# Design review: an antibody Fv against an aminoacyl-tRNA synthetase anticodon-binding domain protein

The target is an aminoacyl-tRNA synthetase class I anticodon-binding domain-containing protein from Pseudomonadota.

Target sequence: MVLSCDSLFADKINYDEASAGKFLKNEIISPLEDVVDSLRESDWNQESISEALKSVCEKHEIGFGKIGQPIRIAVTGGTQSPSIDQTLILLDQETVVDRIDAAIEYIKENSNEET

Starting Fv, numbered sequentially along each chain: VH: EVQLQQSGPELVKPGASVKMSCKASGYTFADYDMHWVKQKPGQGLEWIGYIDLYEGIIKYNEKFKGKATLTSDKSSSTAYMELSSLTSEDSAVYYCARWLSLAYWGQGTLVTVSA VL: DIVMTQSPATLSVTPGDRVSLSCRASQSIRNALHWYRQKSHESPRLLIKYASTLMSGIPSRFSGSGSGSDFTLSINSVEPEDVGVYYCQNSRGGRGTFGSGTKLEIK

The two are predicted to dock like this:
């Protein structure tokens, strides 16, 4: 089966396999979907981004560490970066949203690979 | 269960410093902000600031800059607040409380500054 | 800085009364508004988060409404155990700014 993705291949992030296996798990799909929605509507500055992310955590009754590493992996491919708000502000809003969406699809694909 | 256990009451002289503690249990300490709140006898709640334990960021109410210093020890799951140059205006109960909507509070530390 | 204004300062009521407590922010805080009750010699207790979300274990007679800059805590039928001071709190921008409180008393 041939996949047809034009310029979007240039924006795909290669994940560190060990990190992805540890942090990109099925249980964070719903929080990450809310992260995407919140970031789309956020002003694009560090304070607003941080507030958006923490509000999602509070809605889902999870600690920030539950989404922090998944987001780092989604946008950089690994777990080594400055603070998340500093890291995200270096990218435009649309790029960040697209990379988190791609990580959600990655989780869904790997969660269904039982056979 | 989430618990925040604060250090015991302090009786101190004007001009001294005091350092109080807030020991957390029942959750991943480093994943949540810790807030500190002042309440003078018979008065309302006054926000001092927070420490973001995941990113290592500290934010103060401007009124408390130079008065309060927030620190933590992740290995003991303990947050600290030091108050310096004490005056009678610093006599209060001081609470630690977790996260954005403050669902979990310590029992408070009474500080009495008397000549 | 965002100022949180609560009214009335004191509210004396009879058990069974419906009451409303007001909290106004000096600028919009969207829904980042939380309500607490503090009884004598106790830590504050979170009742409602994000304007209208009732916390687990809080009686259904409590409700919250509003968004932007005007918020209301309602108690449908006050009970004697509801005595205490009620605080609203803004968390917009990671802050924890409190209103001055409304004291609820039972006649």
């Amino acid at each position: 089966m041939v996949l047809s993705c034009d310029s979007l291949f240039a924006d795909k992030i290669n994940y560190d396999e060990a990190s992805a296996g540890k942090f990109l798990k099925n249980e964070i799909i719903s929080p990450l979907e809310d992260v995407v929605d919140s970031l789309r509507e956020s002003d694009w500055n560090q304070e607003s981004i941080s507030e958006a992310l923490k509000s999602v955590c509070e809605k889902h009754e999870i600690g920030f560490g539950k989404i922090g590493q998944p987001i780092r992996i989604a946008v950089t491919g690994g777990t080594q970066s400055p603070s998340i708000d500093q890291t995200l502000i270096l990218l435009d809003q649309e790029t960040v949203v697209d990379r988190i969406d791609a990580a959600i699809e990655y989780i869904k694909e790997n969660s269904n690979e039982e056979t | 269960e989430v618990q925040l256990q604060q250090s015991g009451p302090e009786l101190v002289k004007p001009g001294a410093s005091v350092k109080m503690s807030c020991k957390a249990s029942g959750y991943t300490f480093a994943d949540y902000d810790m807030h500190w709140v002042k309440q003078k006898p018979g008065q309302g709640l006054e926000w001092i600031g927070y420490i973001d334990l995941y990113e290592g960021i500290i934010k103060y109410n401007e009124k408390f800059k130079g008065k309060a210093t927030l620190t933590s020890d992740k290995s003991s799951s303990t947050a600290y607040m030091e108050l310096s140059s004490l005056t009678s205006e610093d006599s209060a109960v001081y609470y630690c409380a977790r996260w954005l909507s403050l669902a979990y509070w310590g029992q408070g530390t009474l500080v009495t500054v008397s000549a | 800085d965002i100022v949180m204004t609560q009214s009335p300062a004191t509210l004396s009521v009879t058990p069974g009364d419906r009451v409303s407590l007001s909290c106004r922010a000096s600028q919009s805080i969207r829904n980042a508004l939380h309500w607490y009750r503090q009884k004598s010699h106790e830590s504050p207790r979170l009742l409602i988060k994000y304007a209208s979300t009732l916390m687990s274990g809080i009686p259904s007679r409590f409700s919250g409404s509003g968004s932007g800059s005007d918020f209301t805590l309602s108690i449908n039928s006050v009970e004697p155990e509801d005595v205490g001071v009620y605080y609203c709190q803004n968390s917009r921008g990671g802050r924890g700014t409190f209103g001055s409180g409304t004291k609820l008393e039972i006649k």

All structures and effects on binding here are computed, not measured, and reflect how a structure prediction model judges the interface.

## Mutant 1

The heavy-chain substitutions H:Y50N and H:D52S roughly match the starting design in silico, so it remains the parent sequence. H:Asp52 forms a salt bridge with target Lys54 (target residues carry no prefix), which serine reduces to a hydrogen bond. H:Asn50 loses the tyrosine's marginal contact with the same lysine. H:Glu55 picks up a salt bridge to Lys54, possibly compensating, and a hydrogen bond to Ser50, but leaves the Ile84 backbone and approaches the like-charged Asp85.

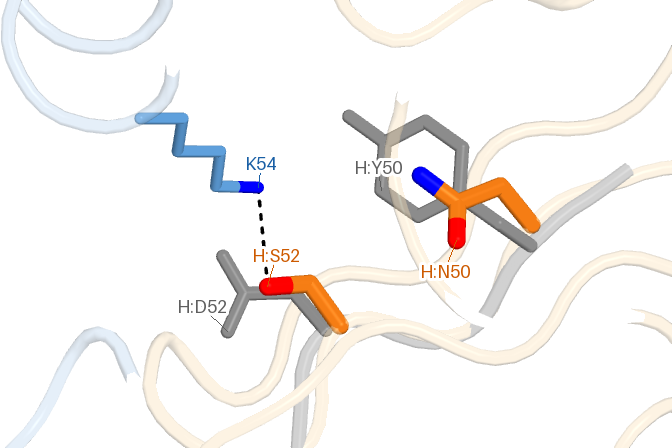
H:D52S and H:Y50N beside Lys54, with old side chains gray, new ones orange and target residues blue. Each close-up shows one of several predicted models, with close polar atoms joined by dashes; the description keeps to bonds found in a majority of the models.

## Mutant 2

H:D52Y with H:S101G underperforms the parent sequence by a wide margin. The pair removes an acid that binds Lys54 and a hydroxyl that bonds to Glu58. The model cannot place this mutant reliably, so its new contacts are unknown.

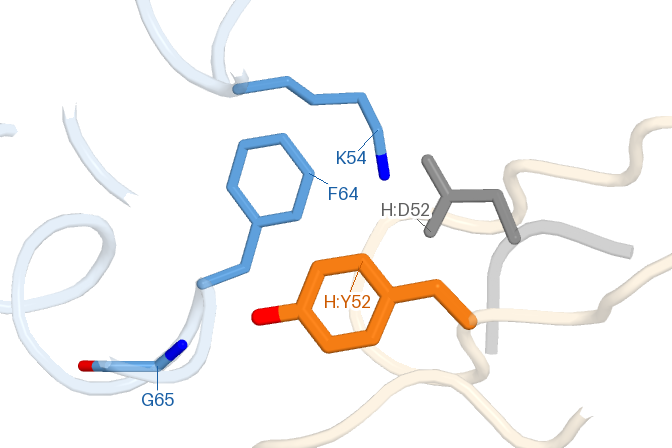
H:D52Y with target Lys54, Phe64 and Gly65.

## Mutant 3

Combining H:Y54L with the light-chain substitution L:K49R gives a mutant that greatly underperforms. H:Tyr54 lies against Phe64 and Gly65, whereas leucine reaches only Phe64. A flat ring may cover the exposed backbone of a glycine better than a branched chain does. In the framework, L:Arg49 exchanges the lysine's hydrogen bond to the Glu58 backbone for a salt bridge with Glu61.

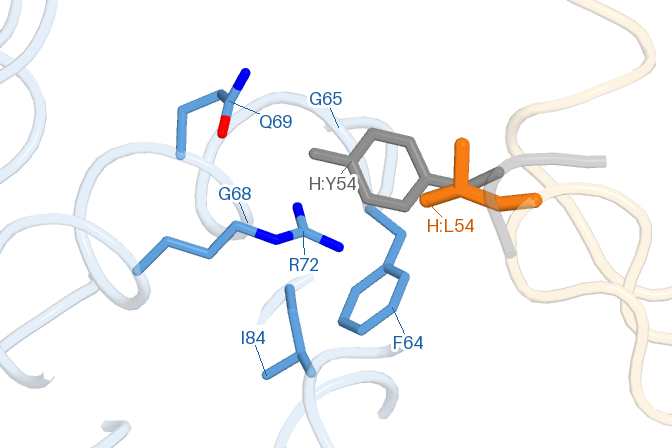
H:Y54L near target Phe64, Gly65 and Gly68.

## Mutant 4

H:Y54N plus H:E55Y underperforms severely in silico. In the parent sequence, H:Glu55 pairs with Arg72, rests against Ser83 and hydrogen-bonds to the Ile84 backbone. No dependable binding mode emerges, perhaps because CDR-H2 loses both that charge and the ring over Phe64 and Gly65.

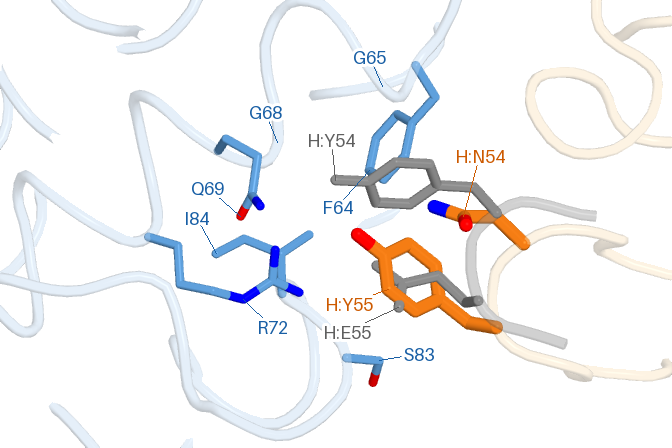
H:E55Y and H:Y54N with target Phe64, Gly65, Arg72, Ser83 and Ile84.

## Mutant 5

With H:Y32F and H:Y54Q, the Fv heavily underperforms. H:Phe32 still meets Gly63 but loses the tyrosine's hydrogen bond to that backbone and its Ile62 contact. H:Gln54 keeps Phe64 but not Gly65, and neighboring H:Glu55 releases the Ile84 backbone. Either substitution could be responsible.

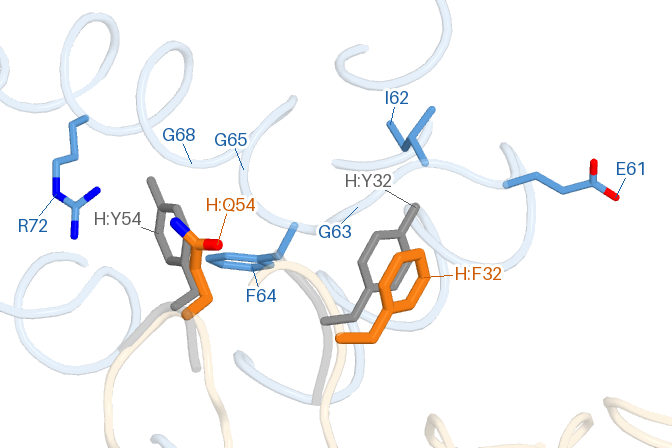
H:Y54Q and H:Y32F along target Ile62, Gly63, Phe64 and Gly65.

## Mutant 6

The CDR-H3 pair H:L100K and H:S101L underperforms sharply. H:Leu100 normally leans on Lys54, while H:Ser101 holds Glu58 through backbone and side-chain hydrogen bonds. The mutant's placement is uncertain, but a positive charge beside Lys54 and a hydrophobic group beside Glu58 are plausible mismatches.

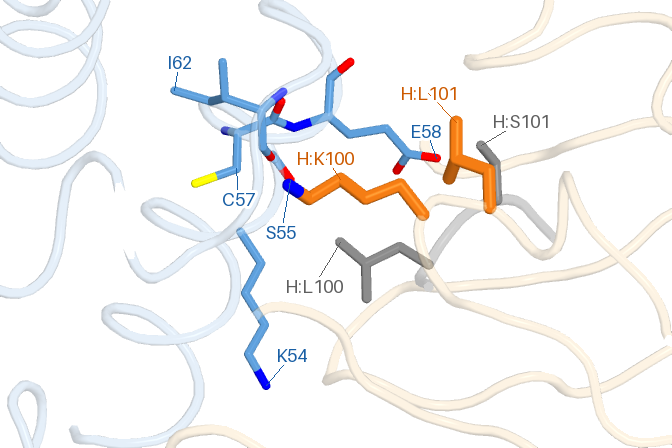
H:L100K and H:S101L overlaid on the parent pose, near target Lys54 and Glu58.

## Mutant 7

H:W99Y together with H:S101A underperforms in silico. H:Trp99 spans Lys54 and Glu58, while the smaller tyrosine touches Cys57 and Glu58. Alanine stays against Glu58 without either of the serine's hydrogen bonds. L:Lys49 gains a salt bridge to that glutamate, apparently too little to offset the losses.

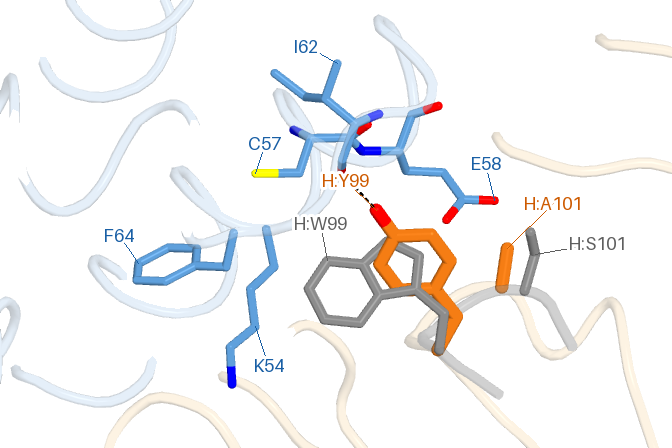
H:W99Y and H:S101A beside target Lys54, Cys57 and Glu58.

## Mutant 8

Carrying H:D31L and H:E55L, this mutant greatly underperforms the parent sequence. H:Asp31 contacts Gly63 and makes a backbone-to-backbone hydrogen bond with Phe64, which leucine could in principle keep. Leucine cannot reproduce the salt bridge from H:Glu55 to Arg72, however. That loss is a reasonable suspect, though there is no trustworthy structure to check it against.

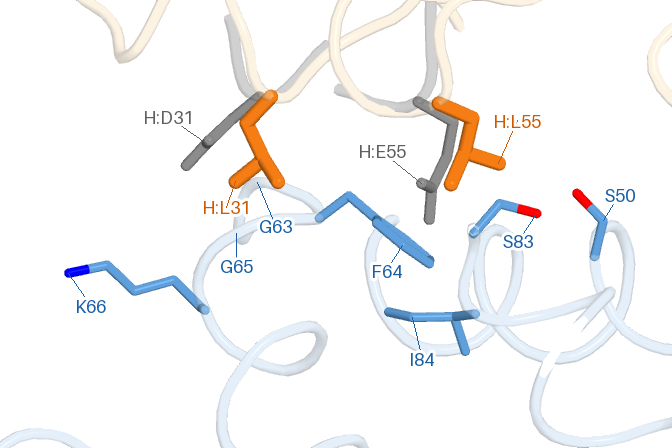
H:E55L and H:D31L overlaid on the parent pose, with target Gly63, Phe64, Ser83 and Ile84.

## Mutant 9

H:D52V with H:Y54D underperforms. Valine trades the Lys54 salt bridge for contact with Phe64, and H:Asp54 only grazes Gly65. The Fv shifts, bringing H:Ile57 onto Ser83 and H:Leu100 onto Cys57 and Glu58. Meanwhile, Gly63 loses its packing with H:Asp31 and its hydrogen bond from H:Tyr32, and H:Glu55 leaves Ser83.

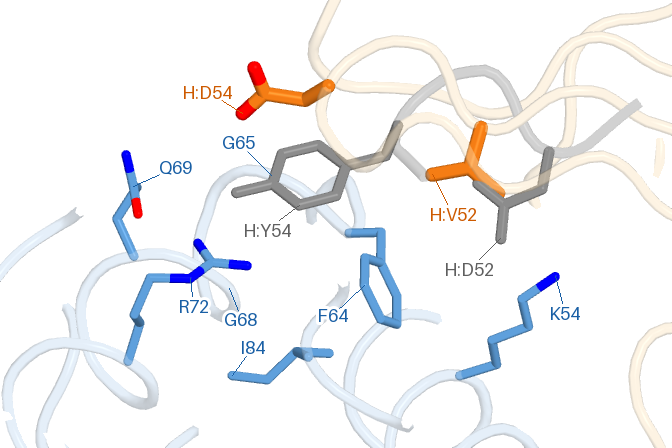
H:Y54D and H:D52V near target Lys54, Phe64 and Gly65.

## Mutant 10

Two glycine substitutions, H:D31G and H:Y54G, underperform by a large margin. They strip away side chains from residues that cover Gly63 through Gly65, and may also loosen both loops. The predicted complex is too uncertain to distinguish these effects.

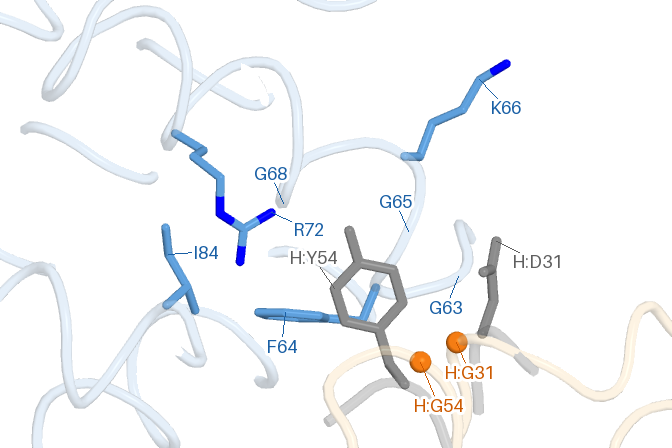
H:D31G and H:Y54G with target Gly63, Phe64 and Gly65.

## Mutant 11

H:W99R plus L:G94I outperforms the parent sequence in silico, and both substitutions are carried forward. Arginine replaces the tryptophan's packing against Lys54 and Glu58 with a hydrogen bond to the Ile62 backbone. L:Gly94 has no stable contact, whereas isoleucine lies across Ser50, Glu51 and Lys54, probably burying the aliphatic parts of this polar helix face. The gain comes despite L:Lys49 losing its bond to the Glu58 backbone.

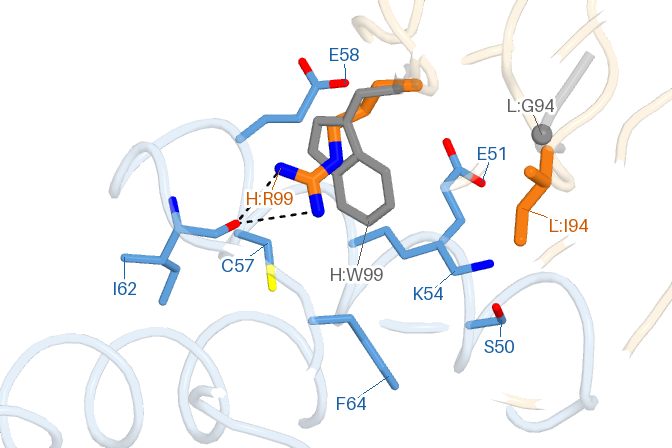
H:W99R and L:G94I with target Ser50, Glu51, Lys54, Glu58 and Ile62.

## Mutant 12

Against the new parent sequence, H:I57V with L:S91V underperforms. H:Ile57 brushes Ser83 and Asp85, and L:Ser91 brushes Glu51, but neither valine keeps a lasting contact. L:Arg95 gains a salt bridge with Glu47. These contact changes do not readily explain the decline.

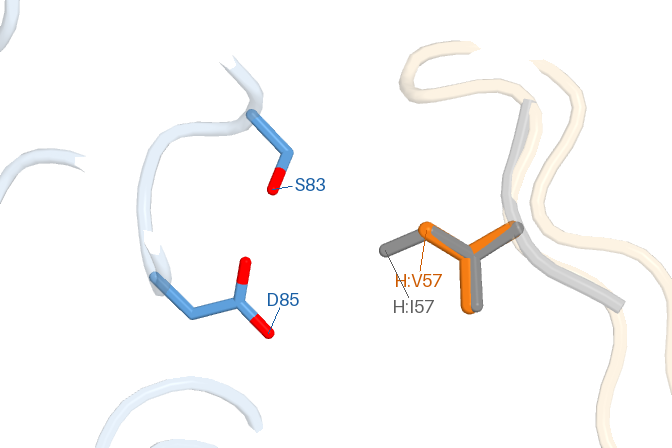
H:I57V beside target Ser83 and Asp85.

## Mutant 13

Pairing H:Y32F with H:D52N makes the Fv underperform severely. Both substitutions roughly preserve shape, but one removes the hydroxyl that bonds to Gly63 and the other the charge that pairs with Lys54. The model finds no convincing arrangement. Since mutant 1 tolerates H:Ser52, lost charge alone is an incomplete explanation.

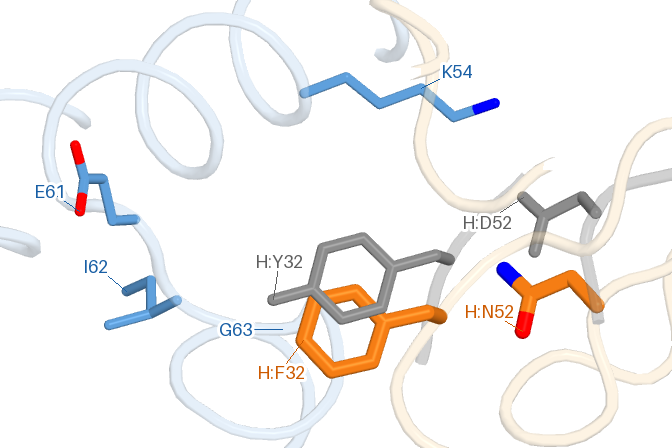
H:Y32F and H:D52N near target Lys54, Ile62 and Gly63.

## Mutant 14

H:Y32F with the reversion H:R99W performs about level with the parent sequence, which is retained. Phenylalanine keeps the Ile62 and Gly63 contacts without the hydrogen bond. Tryptophan returns to Lys54 and Glu58 in place of the arginine's bond to Ile62. This suggests that the H:Tyr32 hydroxyl is dispensable here and that L:Ile94 contributes to the gain in mutant 11, though neither is tested alone.

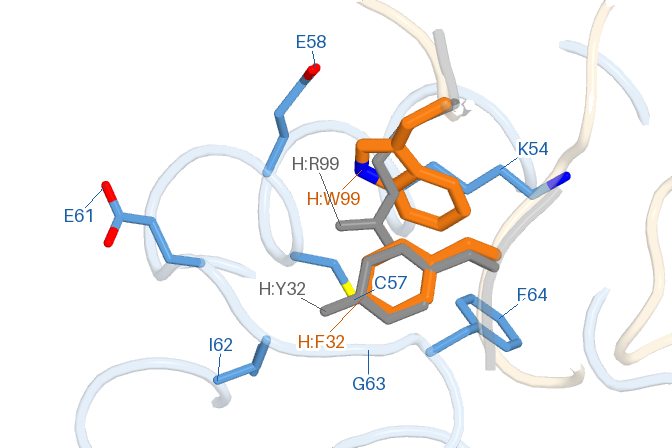
H:R99W and H:Y32F with target Lys54, Glu58, Ile62 and Gly63.

## Mutant 15

H:D33E combined with H:D52R greatly underperforms in silico. Both parent aspartates form salt bridges with Lys54. Lengthening one and reversing the other's charge probably spoils the acidic site around that lysine, although the mutant's own contacts cannot be assigned with confidence.

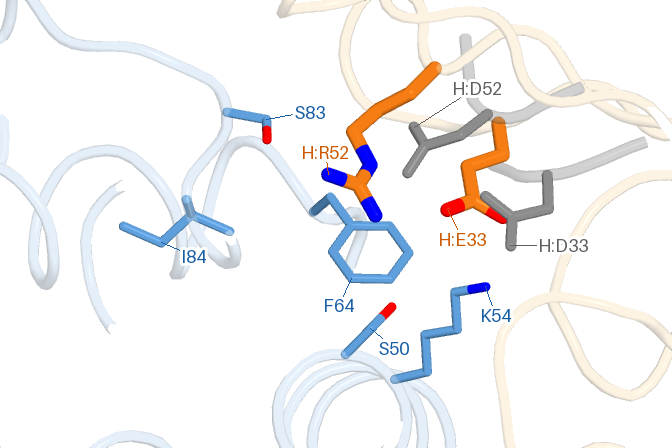
H:D52R and H:D33E near target Ser50, Lys54 and Phe64.

## Mutant 16

L:A32L with L:K49R outperforms the parent sequence and replaces it. Leucine extends the alanine's glancing contact into packing against Glu51, which also gains a salt bridge from L:Arg30. L:Arg49 hydrogen-bonds to the backbone of Glu58, a residue the lysine only skims. Greater reach toward this acidic helix may help at either position. L:K49R also appears in mutant 3, which points suspicion there toward H:Y54L.

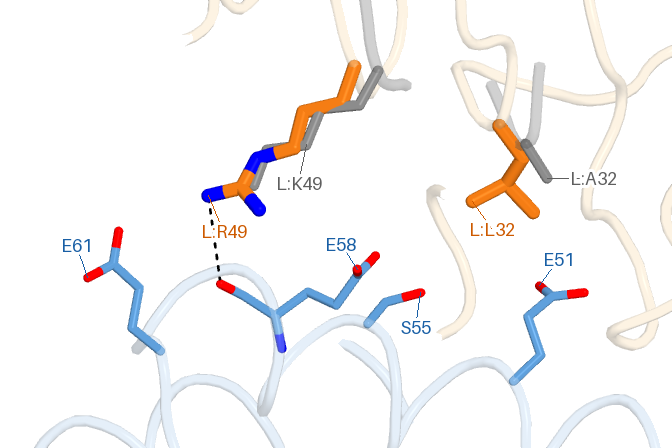
L:K49R and L:A32L with target Glu51, Ser55, Glu58 and Glu61.

## Mutant 17

The CDR-L3 substitutions L:G93N and L:G96F outperform the parent sequence in silico, and both are kept. L:Asn93 retains the glycine's backbone hydrogen bond to Glu51 while adding contact with Glu47 and a hydrogen bond to Ser48. Neither L:Gly96 nor L:Phe96 engages the target steadily. The asparagine offers the more visible explanation, but phenylalanine could act indirectly through loop shape.

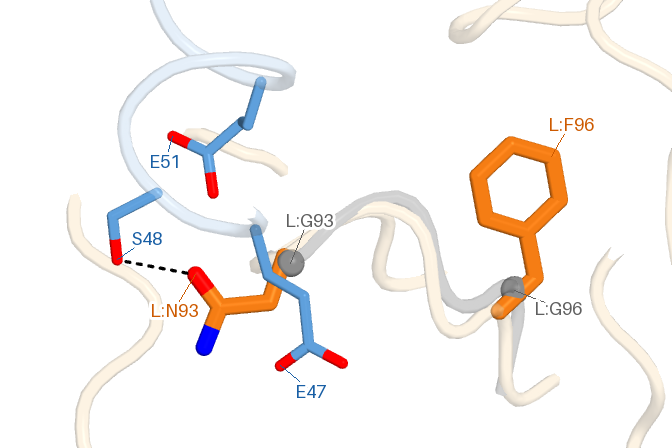
L:G93N and L:G96F with target Glu47, Ser48 and Glu51.

## The final design

Mutant 17 is the best design and far outperforms the starting Fv in silico, with a confidently predicted interface. It carries H:W99R, L:A32L, L:K49R, L:G93N, L:G94I and L:G96F. In this complex, L:Arg49 pairs with Glu61, and H:Arg99 lies against Cys57 and Glu58 while bonding to the Ile62 backbone.

Final sequence: VH: EVQLQQSGPELVKPGASVKMSCKASGYTFADYDMHWVKQKPGQGLEWIGYIDLYEGIIKYNEKFKGKATLTSDKSSSTAYMELSSLTSEDSAVYYCARRLSLAYWGQGTLVTVSA VL: DIVMTQSPATLSVTPGDRVSLSCRASQSIRNLLHWYRQKSHESPRLLIRYASTLMSGIPSRFSGSGSGSDFTLSINSVEPEDVGVYYCQNSRNIRFTFGSGTKLEIK

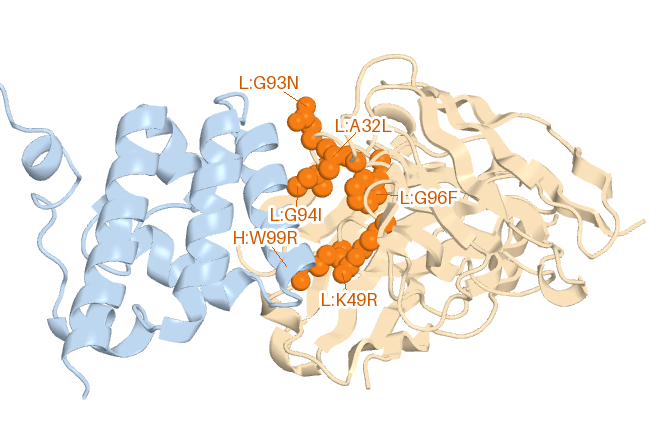
The final complex, with the target pale blue, the binder pale orange and side chains that differ from the start as orange spheres.

## What this target wants from a binder

The predictions favor preserving the heavy-chain core of the interface. That means acids at H:33 and H:52 for Lys54, glutamate at H:55 for Arg72, and tyrosine at H:54 over Phe64 and Gly65. It also means an aromatic ring at H:32 against Ile62 and Gly63, leucine at H:100 beside Lys54, and serine at H:101 to hydrogen-bond with Glu58. H:99 appears to accept arginine or tryptophan.

Predicted gains accompany the enlargement of small light-chain residues facing the helix from Glu47 to Lys54. The favored set has aliphatic side chains at L:32 and L:94 and a polar amide at L:93, with arginine at L:49 further along, near Glu58 and Glu61.

The predictions disfavor replacing H:Tyr54, H:Glu55 or H:Ser101, and putting bulk or positive charge at H:52, where only serine alongside H:Y50N holds level. Every mutant carries two substitutions, so these single-position preferences remain inferences.